# Reading a minibinder's interface with IscA

The surface this binder covers on IscA, a bacterial iron-sulfur cluster assembly protein, spans one face of a helix, a hydrophobic patch on neighbouring strands, and a glycine-rich turn. The binder is a helical protein of 81 residues. All structures and outcomes here are computed predictions rather than measurements, and real binding may differ.

Target sequence: MALALSEAAVKQVKELQQTQNLPSTVFLRMGVKGGGCSGLSYSLEFDSEIGPHDKEFEIDGIKVVVDKKSYLYLNGTTLDYVQQGLTGGFTFVNPQAKSSCGCGTSFSA

Starting binder: SHNSLFLRLLMIRNFRKAVKKGMTPKEFSRQLRKDVKALKKKYKNVFKSPPDEYNLFKRLYKEFGGDDPKAFLKYLERKLQ

The two are predicted to dock like this:
Amino acid sequence: MALALSEAAVKQVKELQQTQNLPSTVFLRMGVKGGGCSGLSYSLEFDSEIGPHDKEFEIDGIKVVVDKKSYLYLNGTTLDYVQQGLTGGFTFVNPQAKSSCGCGTSFSA
Amino acid sequence: SHNSLFLRLLMIRNFRKAVKKGMTPKEFSRQLRKDVKALKKKYKNVFKSPPDEYNLFKRLYKEFGGDDPKAFLKYLERKLQ
Repeated sequence: MALALSEAAVKQVKELQQTQNLPSTVFLRMGVKGGGCSGLSYSLEFDSEIGPHDKEFEIDGIKVVVDKKSYLYLNGTTLDYVQQGLTGGFTFVNPQAKSSCGCGTSFSA
Repeated sequence: SHNSLFLRLLMIRNFRKAVKKGMTPKEFSRQLRKDVKALKKKYKNVFKSPPDEYNLFKRLYKEFGGDDPKAFLKYLERKLQ
């Protein structure tokens, strides 16, 4: 409920897993790097190792792992896949984050 | 930081489709740049855009040093291993 994948994103992740015959021990790792509202970036990885600070999810048949620090940023977001021309891209959307910097102090720097 | 397996698989899948449509690596590189730029403009959100397929593709294309679609595709597939 707190972290989601769109139908389009689920399809694309499953396609990648299947065409490469990835072992069942391989999962989708989501991460966030950087700090503050203006400097964050995200990562998507296929990974097979789970550490003590990881949270595990199963979303529409996809095992997803997020470290606790990254989860602070990803909670309430949805991973989406958007087709653009000959390619497409994965992006995180947060339907409740309309410049949500109003809930705290000093989000820049 | 490192080239992620996820990003490489996505890039190769997209290039494989382009090869089936008769595109050269050079043609795909130009279109990929436009597509990535459009995605970044269209989907600004709390996080910065996804990992940059175009920069990865451009680097590998330069390393390969040729423009034959099928040969470059085989090169990319070997780099997965």

Each variant is made from the best design so far and compared with it. Mutations always refer to the binder.

## S1Q

Problem: Gain, loss or no change from S1Q?

Solution: Essentially no change is predicted, and Ser1 stays. At the binder's N terminus, serine only grazes target Lys33, and glutamine finds no lasting partner.

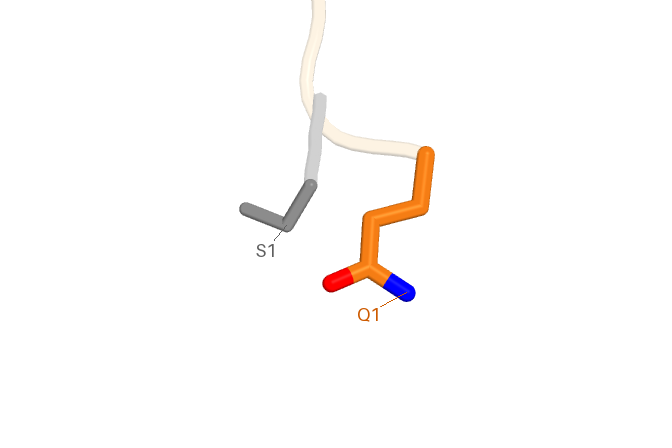
S1Q, with the old binder laid onto the new pose and no target residue near enough to draw; close-ups show old side chains gray, new ones orange and target residues blue. Only one of the repeated predictions is pictured each time, with dashes for its possible hydrogen bonds; only those that persist from model to model count as bonds in the text.

## F6M/K44P

Problem: Does F6M/K44P weaken the interaction with the target?

Solution: No, the predicted interaction tightens, and both mutations are carried forward. In helix 1, Phe6 lies against target Leu16, Leu28, Leu44, Glu45, Phe46 and Phe90. Methionine keeps Leu44, Phe46 and Phe90 as the binder shifts, and binder Asn14 loses its hydrogen bond to target Thr87. In a binder loop, Pro44 brushes target Gly104, where lysine has no steady contact. Flexible methionine may fit the patch better, or proline may stiffen the loop, but their effects cannot be separated.

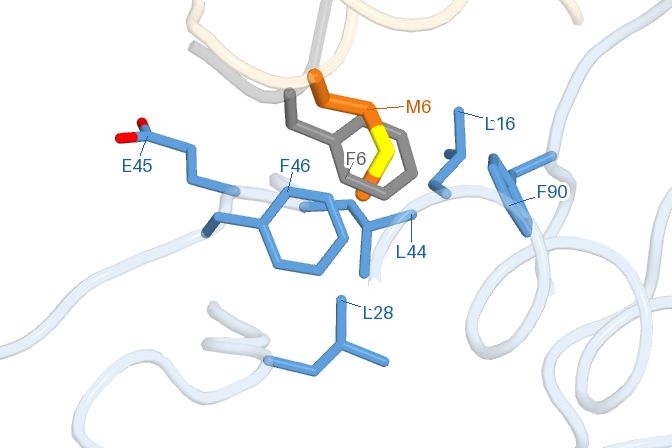
F6M with target Leu16, Leu28, Leu44, Glu45, Phe46 and Phe90.

## M23D

Problem: Before M23D goes on the order sheet, does it hurt binding?

Solution: Yes, predicted binding suffers greatly, so Met23 stays. This loop methionine rests on target Leu86, and with aspartate the binder cannot be placed reliably. A short, charged side chain is probably a poor cover for leucine.

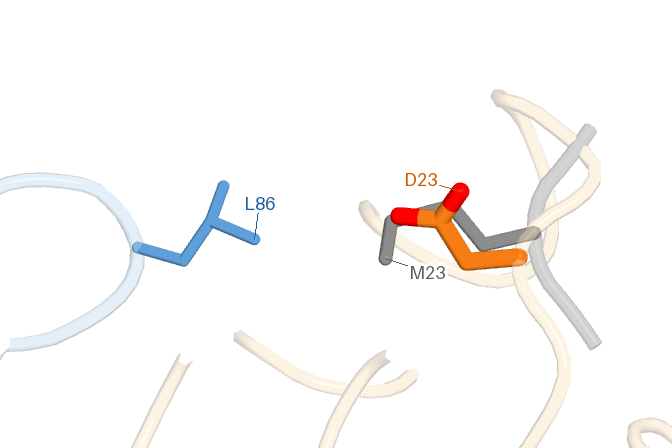
M23D with target Leu86.

## L5F

Problem: What would you expect L5F to do to binding strength, if anything?

Solution: Probably weaken it, according to the prediction, so Leu5 stays. Either side chain in helix 1 sits against target Phe46, and the variant even adds a hydrogen bond from binder Lys42 to target Gln84. The contacts do not explain the loss.

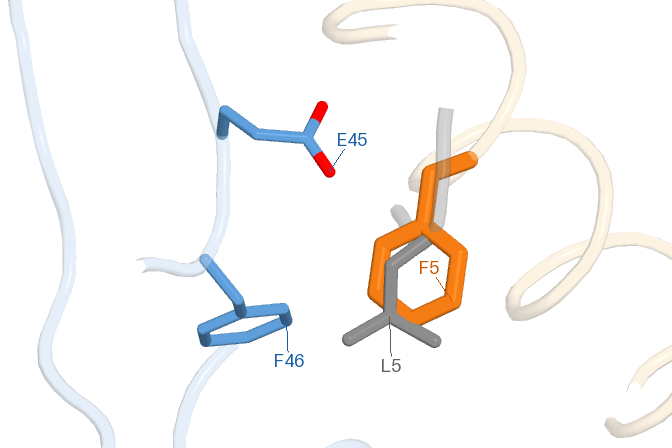
L5F with target Glu45 and Phe46.

## N14K

Problem: Plainly, does N14K help or harm binding?

Solution: It harms predicted binding severely and is dropped. Asn14 in helix 1 hydrogen-bonds to the backbone of target Leu86, whereas lysine bonds to target Tyr81. Some packing is gained elsewhere, but binder Lys17 loses its salt bridge to target Glu15, and binder Glu53 its hydrogen bond to target Thr87. The short, neutral amide seems to suit this polar network better.

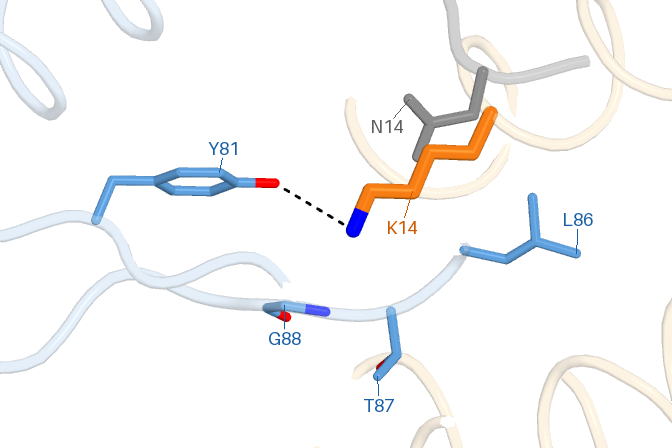
N14K with target Tyr81, Leu86, Thr87 and Gly88.

## P50A

Problem: Gain, loss or no change from P50A?

Solution: A predicted gain, and Ala50 is carried forward. Neither residue at this loop position holds on to the target. The pose shifts, however, bringing binder Met6 against target Glu45, binder Arg13 against target Leu16, and binder Phe47 against target Phe90. Removing proline's backbone constraint may let the binder settle more closely.

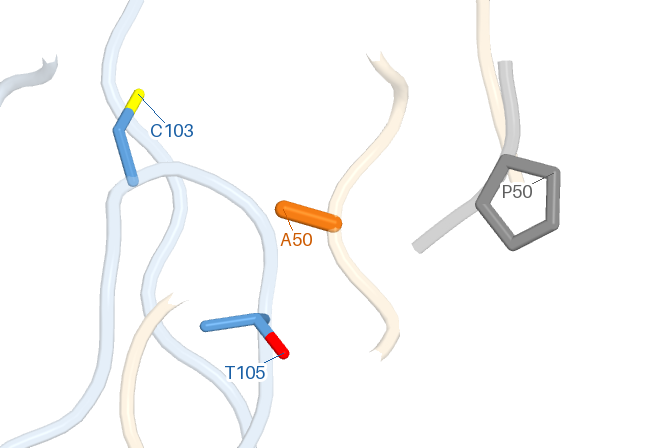
P50A with target Cys103 and Thr105, the old binder laid onto the new pose.

## R13P/L32K

Problem: Does R13P/L32K weaken the interaction?

Solution: Yes, the modelled interaction weakens sharply, and neither mutation is kept. Arg13 in helix 1 hydrogen-bonds to target Gln12, forms a salt bridge with Glu15 and leans on Leu16. Proline loses all of this and may distort the helix. In helix 2, Lys32 retains leucine's contact with target Thr87 and adds Leu86 as the binder moves. Proline is the likelier cause, although it is not tested alone.

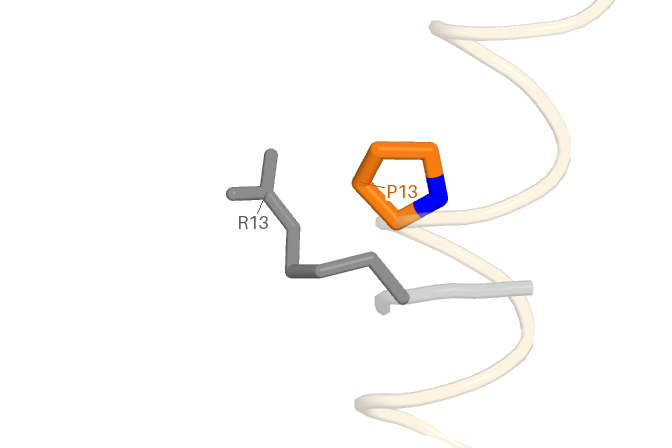
R13P, with the old binder laid onto the new pose and no target residue near enough to draw.

## F28Y

Problem: Before F28Y is ordered, does it hurt binding?

Solution: Yes, computed binding suffers badly, so Phe28 stays. Both rings reach target Leu86 from helix 2, but other packing is lost, including binder Leu39 on target Gly88 and binder Phe47 on target Phe90. The added hydroxyl may be hard to accommodate in a nonpolar spot.

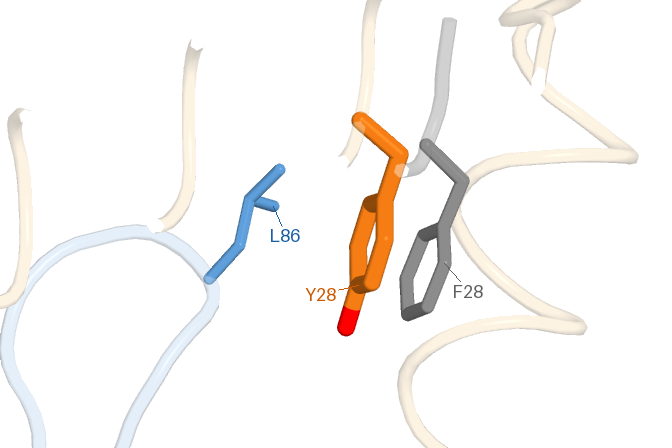
F28Y with target Leu86.

## A38G

Problem: What, if anything, should A38G do to binding strength?

Solution: Probably nothing, as predicted binding is about the same, and Ala38 stays. Alanine in helix 2 rests against target Gln84, which glycine only skims. That small contact appears to matter little.

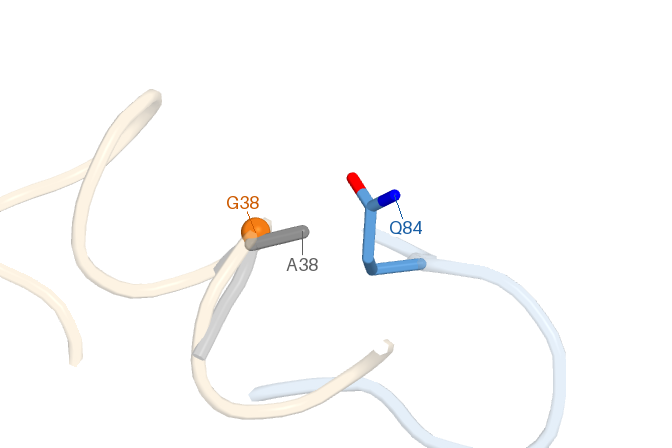
A38G with target Gln84.

## L39N

Problem: Does L39N help or harm binding?

Solution: It does great harm to predicted binding and is dropped. Leu39 in helix 2 covers target Gln84 and Gly88. Asparagine instead hydrogen-bonds to target Thr87 and the Gln84 backbone. The pose changes, binder Asp35 and Ala38 lose their packing on Gln84, and the salt bridge from binder Lys17 breaks. The new hydrogen bonds apparently cannot replace leucine's nonpolar fit.

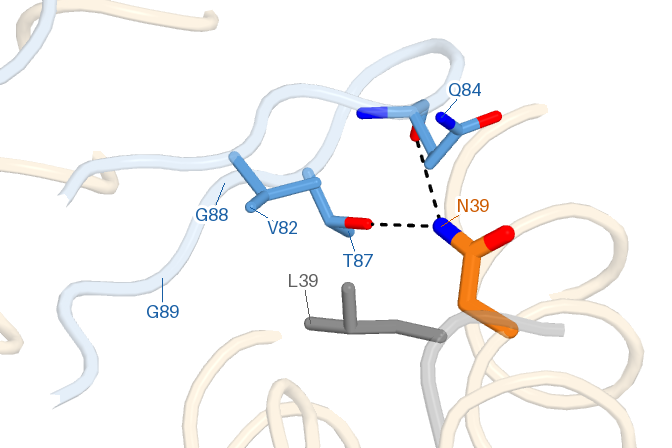
L39N with target Val82, Gln84, Thr87, Gly88 and Gly89.

## L10K

Problem: Gain, loss or no change from L10K?

Solution: A computed gain, and Lys10 joins the best design so far. Leucine in helix 1 touches target Leu16 and Phe90. Lysine keeps Leu16 and hydrogen-bonds to the backbone of target Gly88. Binder Met6 also gains target Leu28, and binder Leu9 gains target Leu16 and Thr19. Lysine's hydrocarbon stem probably stands in for leucine while its amine reaches a backbone carbonyl.

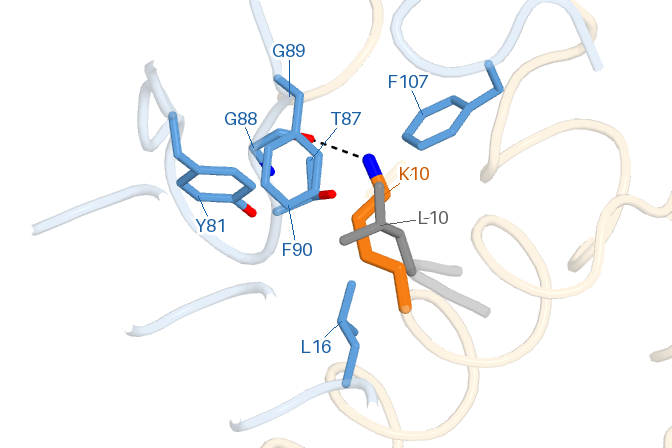
L10K with target residues including Leu16, Gly88 and Phe90.

## D35H/S49H

Problem: Does D35H/S49H weaken the interaction?

Solution: Yes, it is predicted to be far weaker, and both mutations are dropped. Asp35 in helix 2 fits against target Gln84 and Gly85 and hydrogen-bonds to the Leu86 backbone, while binder loop residue Ser49 has no regular partner. With both histidines, no dependable binding arrangement emerges. Losing aspartate's hold on the turn is a plausible cause, but S49H may contribute.

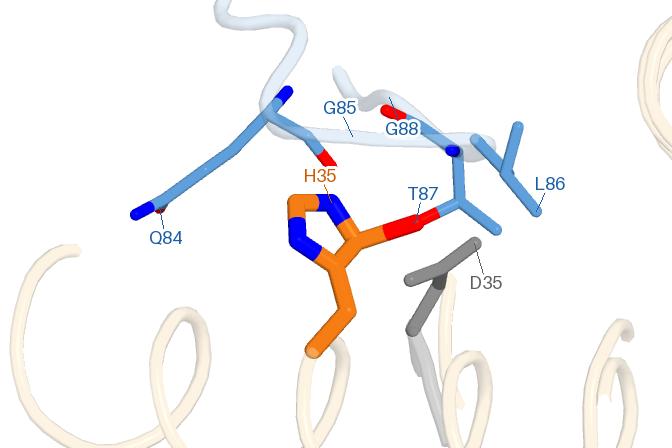
D35H with target Gln84 through Gly88.

## F47Y

Problem: Before F47Y goes on the order sheet, does it hurt binding?

Solution: No, it is predicted to be essentially neutral, and Phe47 stays. This loop phenylalanine contacts target Val82, Gly89 and Phe90, while tyrosine keeps only Gly89. The contacts do not explain why this costs so little.

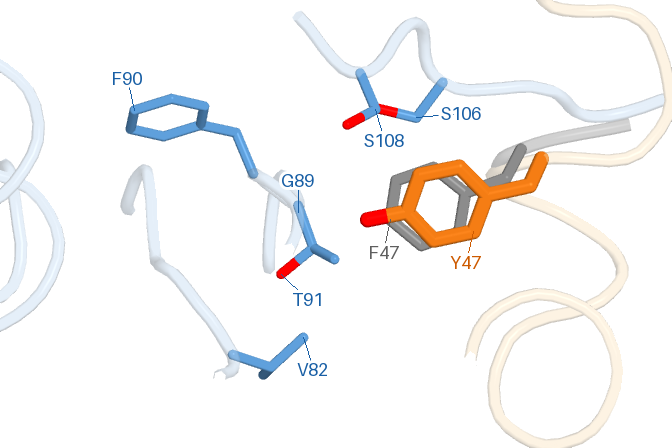
F47Y with target residues including Val82, Gly89 and Phe90.

## K10W/R13Y

Problem: What would you expect K10W/R13Y to do to binding strength?

Solution: The prediction is a large weakening, so neither helix 1 mutation is kept. Trp10 gives up lysine's bond to target Gly88, bonds to Thr87 and touches Gln12, Leu16, Tyr81 and Phe107. Tyr13 loses arginine's bond to target Gln12 and trades the Glu15 salt bridge for a hydrogen bond. Binder Leu5 and Leu9 lose packing too. Aromatic bulk or lost charge could be responsible, and neither mutation can be singled out.

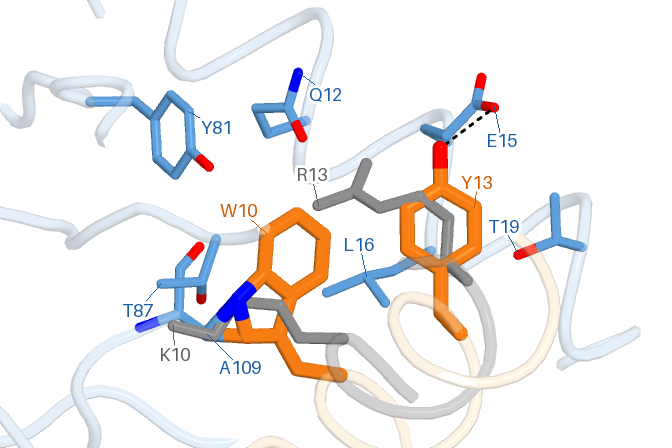
K10W/R13Y with target residues including Gln12, Glu15, Leu16, Tyr81 and Thr87.

## S1F

Problem: Plainly, does S1F help or harm binding?

Solution: It harms modelled binding, so Ser1 stays. Neither terminal residue engages the target steadily, yet binder Leu5, Met6 and Arg16 lose contacts with target Glu45, Leu28 and Thr19, respectively. Since glutamine is tolerated here, the hydrophobic ring may disturb helix 1 indirectly.

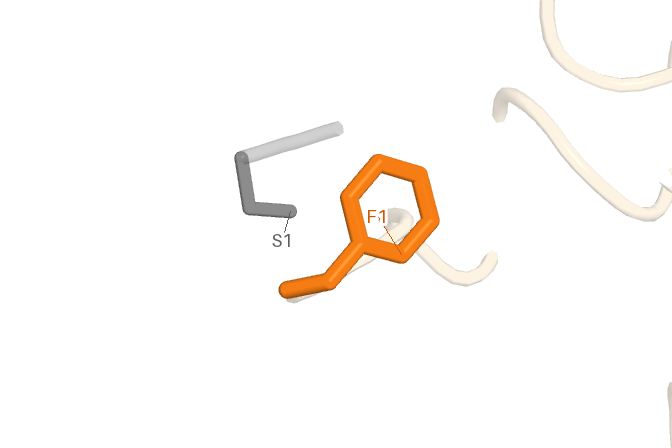
S1F, with the old binder laid onto the new pose and no target residue near enough to draw.

## L9R/V46Q

Problem: Gain, loss or no change from L9R/V46Q?

Solution: A large predicted loss, and both are dropped. Leu9 in helix 1 nestles among target Leu16, Thr19, Gln20, Leu22 and Phe46, whereas arginine touches and hydrogen-bonds to Gln20 alone. In a binder loop, Gln46 keeps valine's contact with target Thr91 and adds hydrogen bonds to it and the Phe92 backbone. The binder shifts, its Asn3 gaining contacts while its Leu5 and Met6 lose some. Lost hydrophobic packing may outweigh the new polar bonds, though the mutations are only tested together.

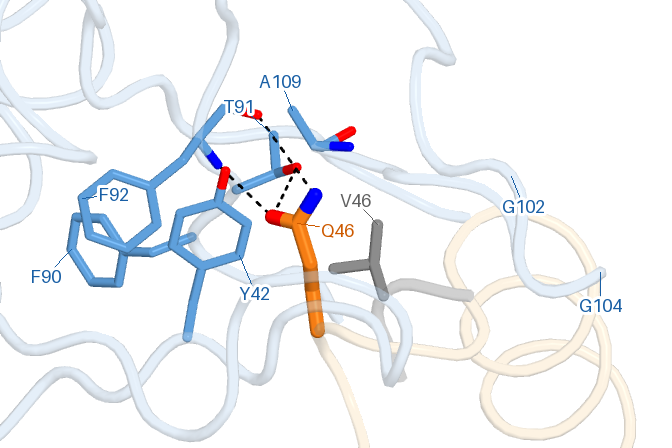
V46Q with target residues including Phe90, Thr91 and Phe92.

## R13Y/D35T

Problem: Does R13Y/D35T weaken the interaction?

Solution: Yes, the computed interaction is much weaker, and neither mutation is kept. Tyr13 again lacks arginine's salt bridge to target Glu15 and bond to Gln12. Thr35 loses aspartate's bond to the target Leu86 backbone and scarcely reaches the turn. The pose shifts, and binder Leu9 and Ile12 come away from target Thr19. Either substitution could account for the loss.

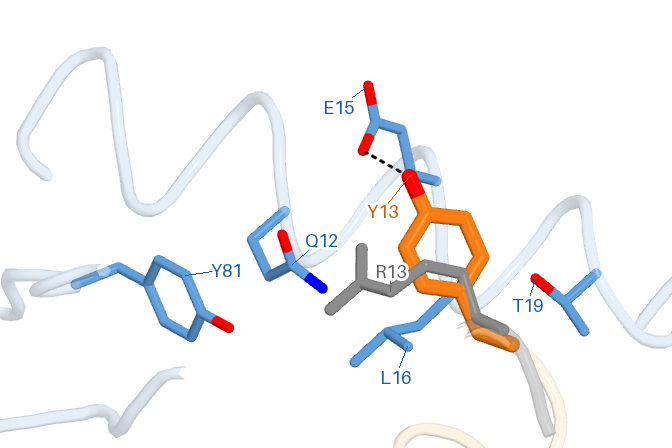
R13Y with target Gln12, Glu15, Leu16, Thr19 and Tyr81.

## The best design: F6M/L10K/K44P/P50A

This design is predicted to bind far better than the starting binder, and its interface is modelled with confidence.

Final binder: SHNSLMLRLKMIRNFRKAVKKGMTPKEFSRQLRKDVKALKKKYPNVFKSAPDEYNLFKRLYKEFGGDDPKAFLKYLERKLQ

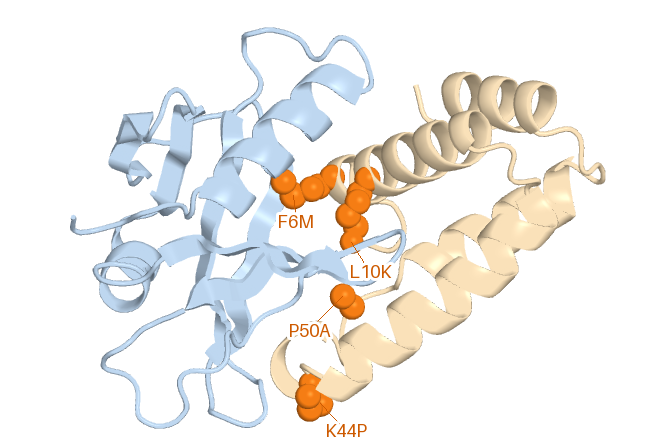
The final complex, with the target pale blue, the binder pale orange and the F6M/L10K/K44P/P50A side chains as orange spheres.

## What IscA wants from a binder

Along helix 1, the predictions favor aliphatic side chains, with binder Leu5, Met6 and Leu9 covering the patch around target Phe46. Beside them, binder Lys10 combines packing with a hydrogen bond to target Gly88, binder Arg13 pairs with target Glu15, and binder Asn14 offers a short amide to the turn. The evidence for positions 6, 9 and 13 comes only from paired mutations.

Around the target's turn from Gln84 to Gly88, they favor nonpolar cover from binder Met23, Phe28 and Leu39, along with the hydrogen bond from binder Asp35, which is also changed only in pairs. Away from direct contact, they prefer alanine to proline at position 50.

They disfavor added charge or polarity at positions 23, 28 and 39, lysine at 14, and phenylalanine at 1 or 5. Extra hydrogen bonds are no guarantee of better predicted binding when existing packing is lost to make them.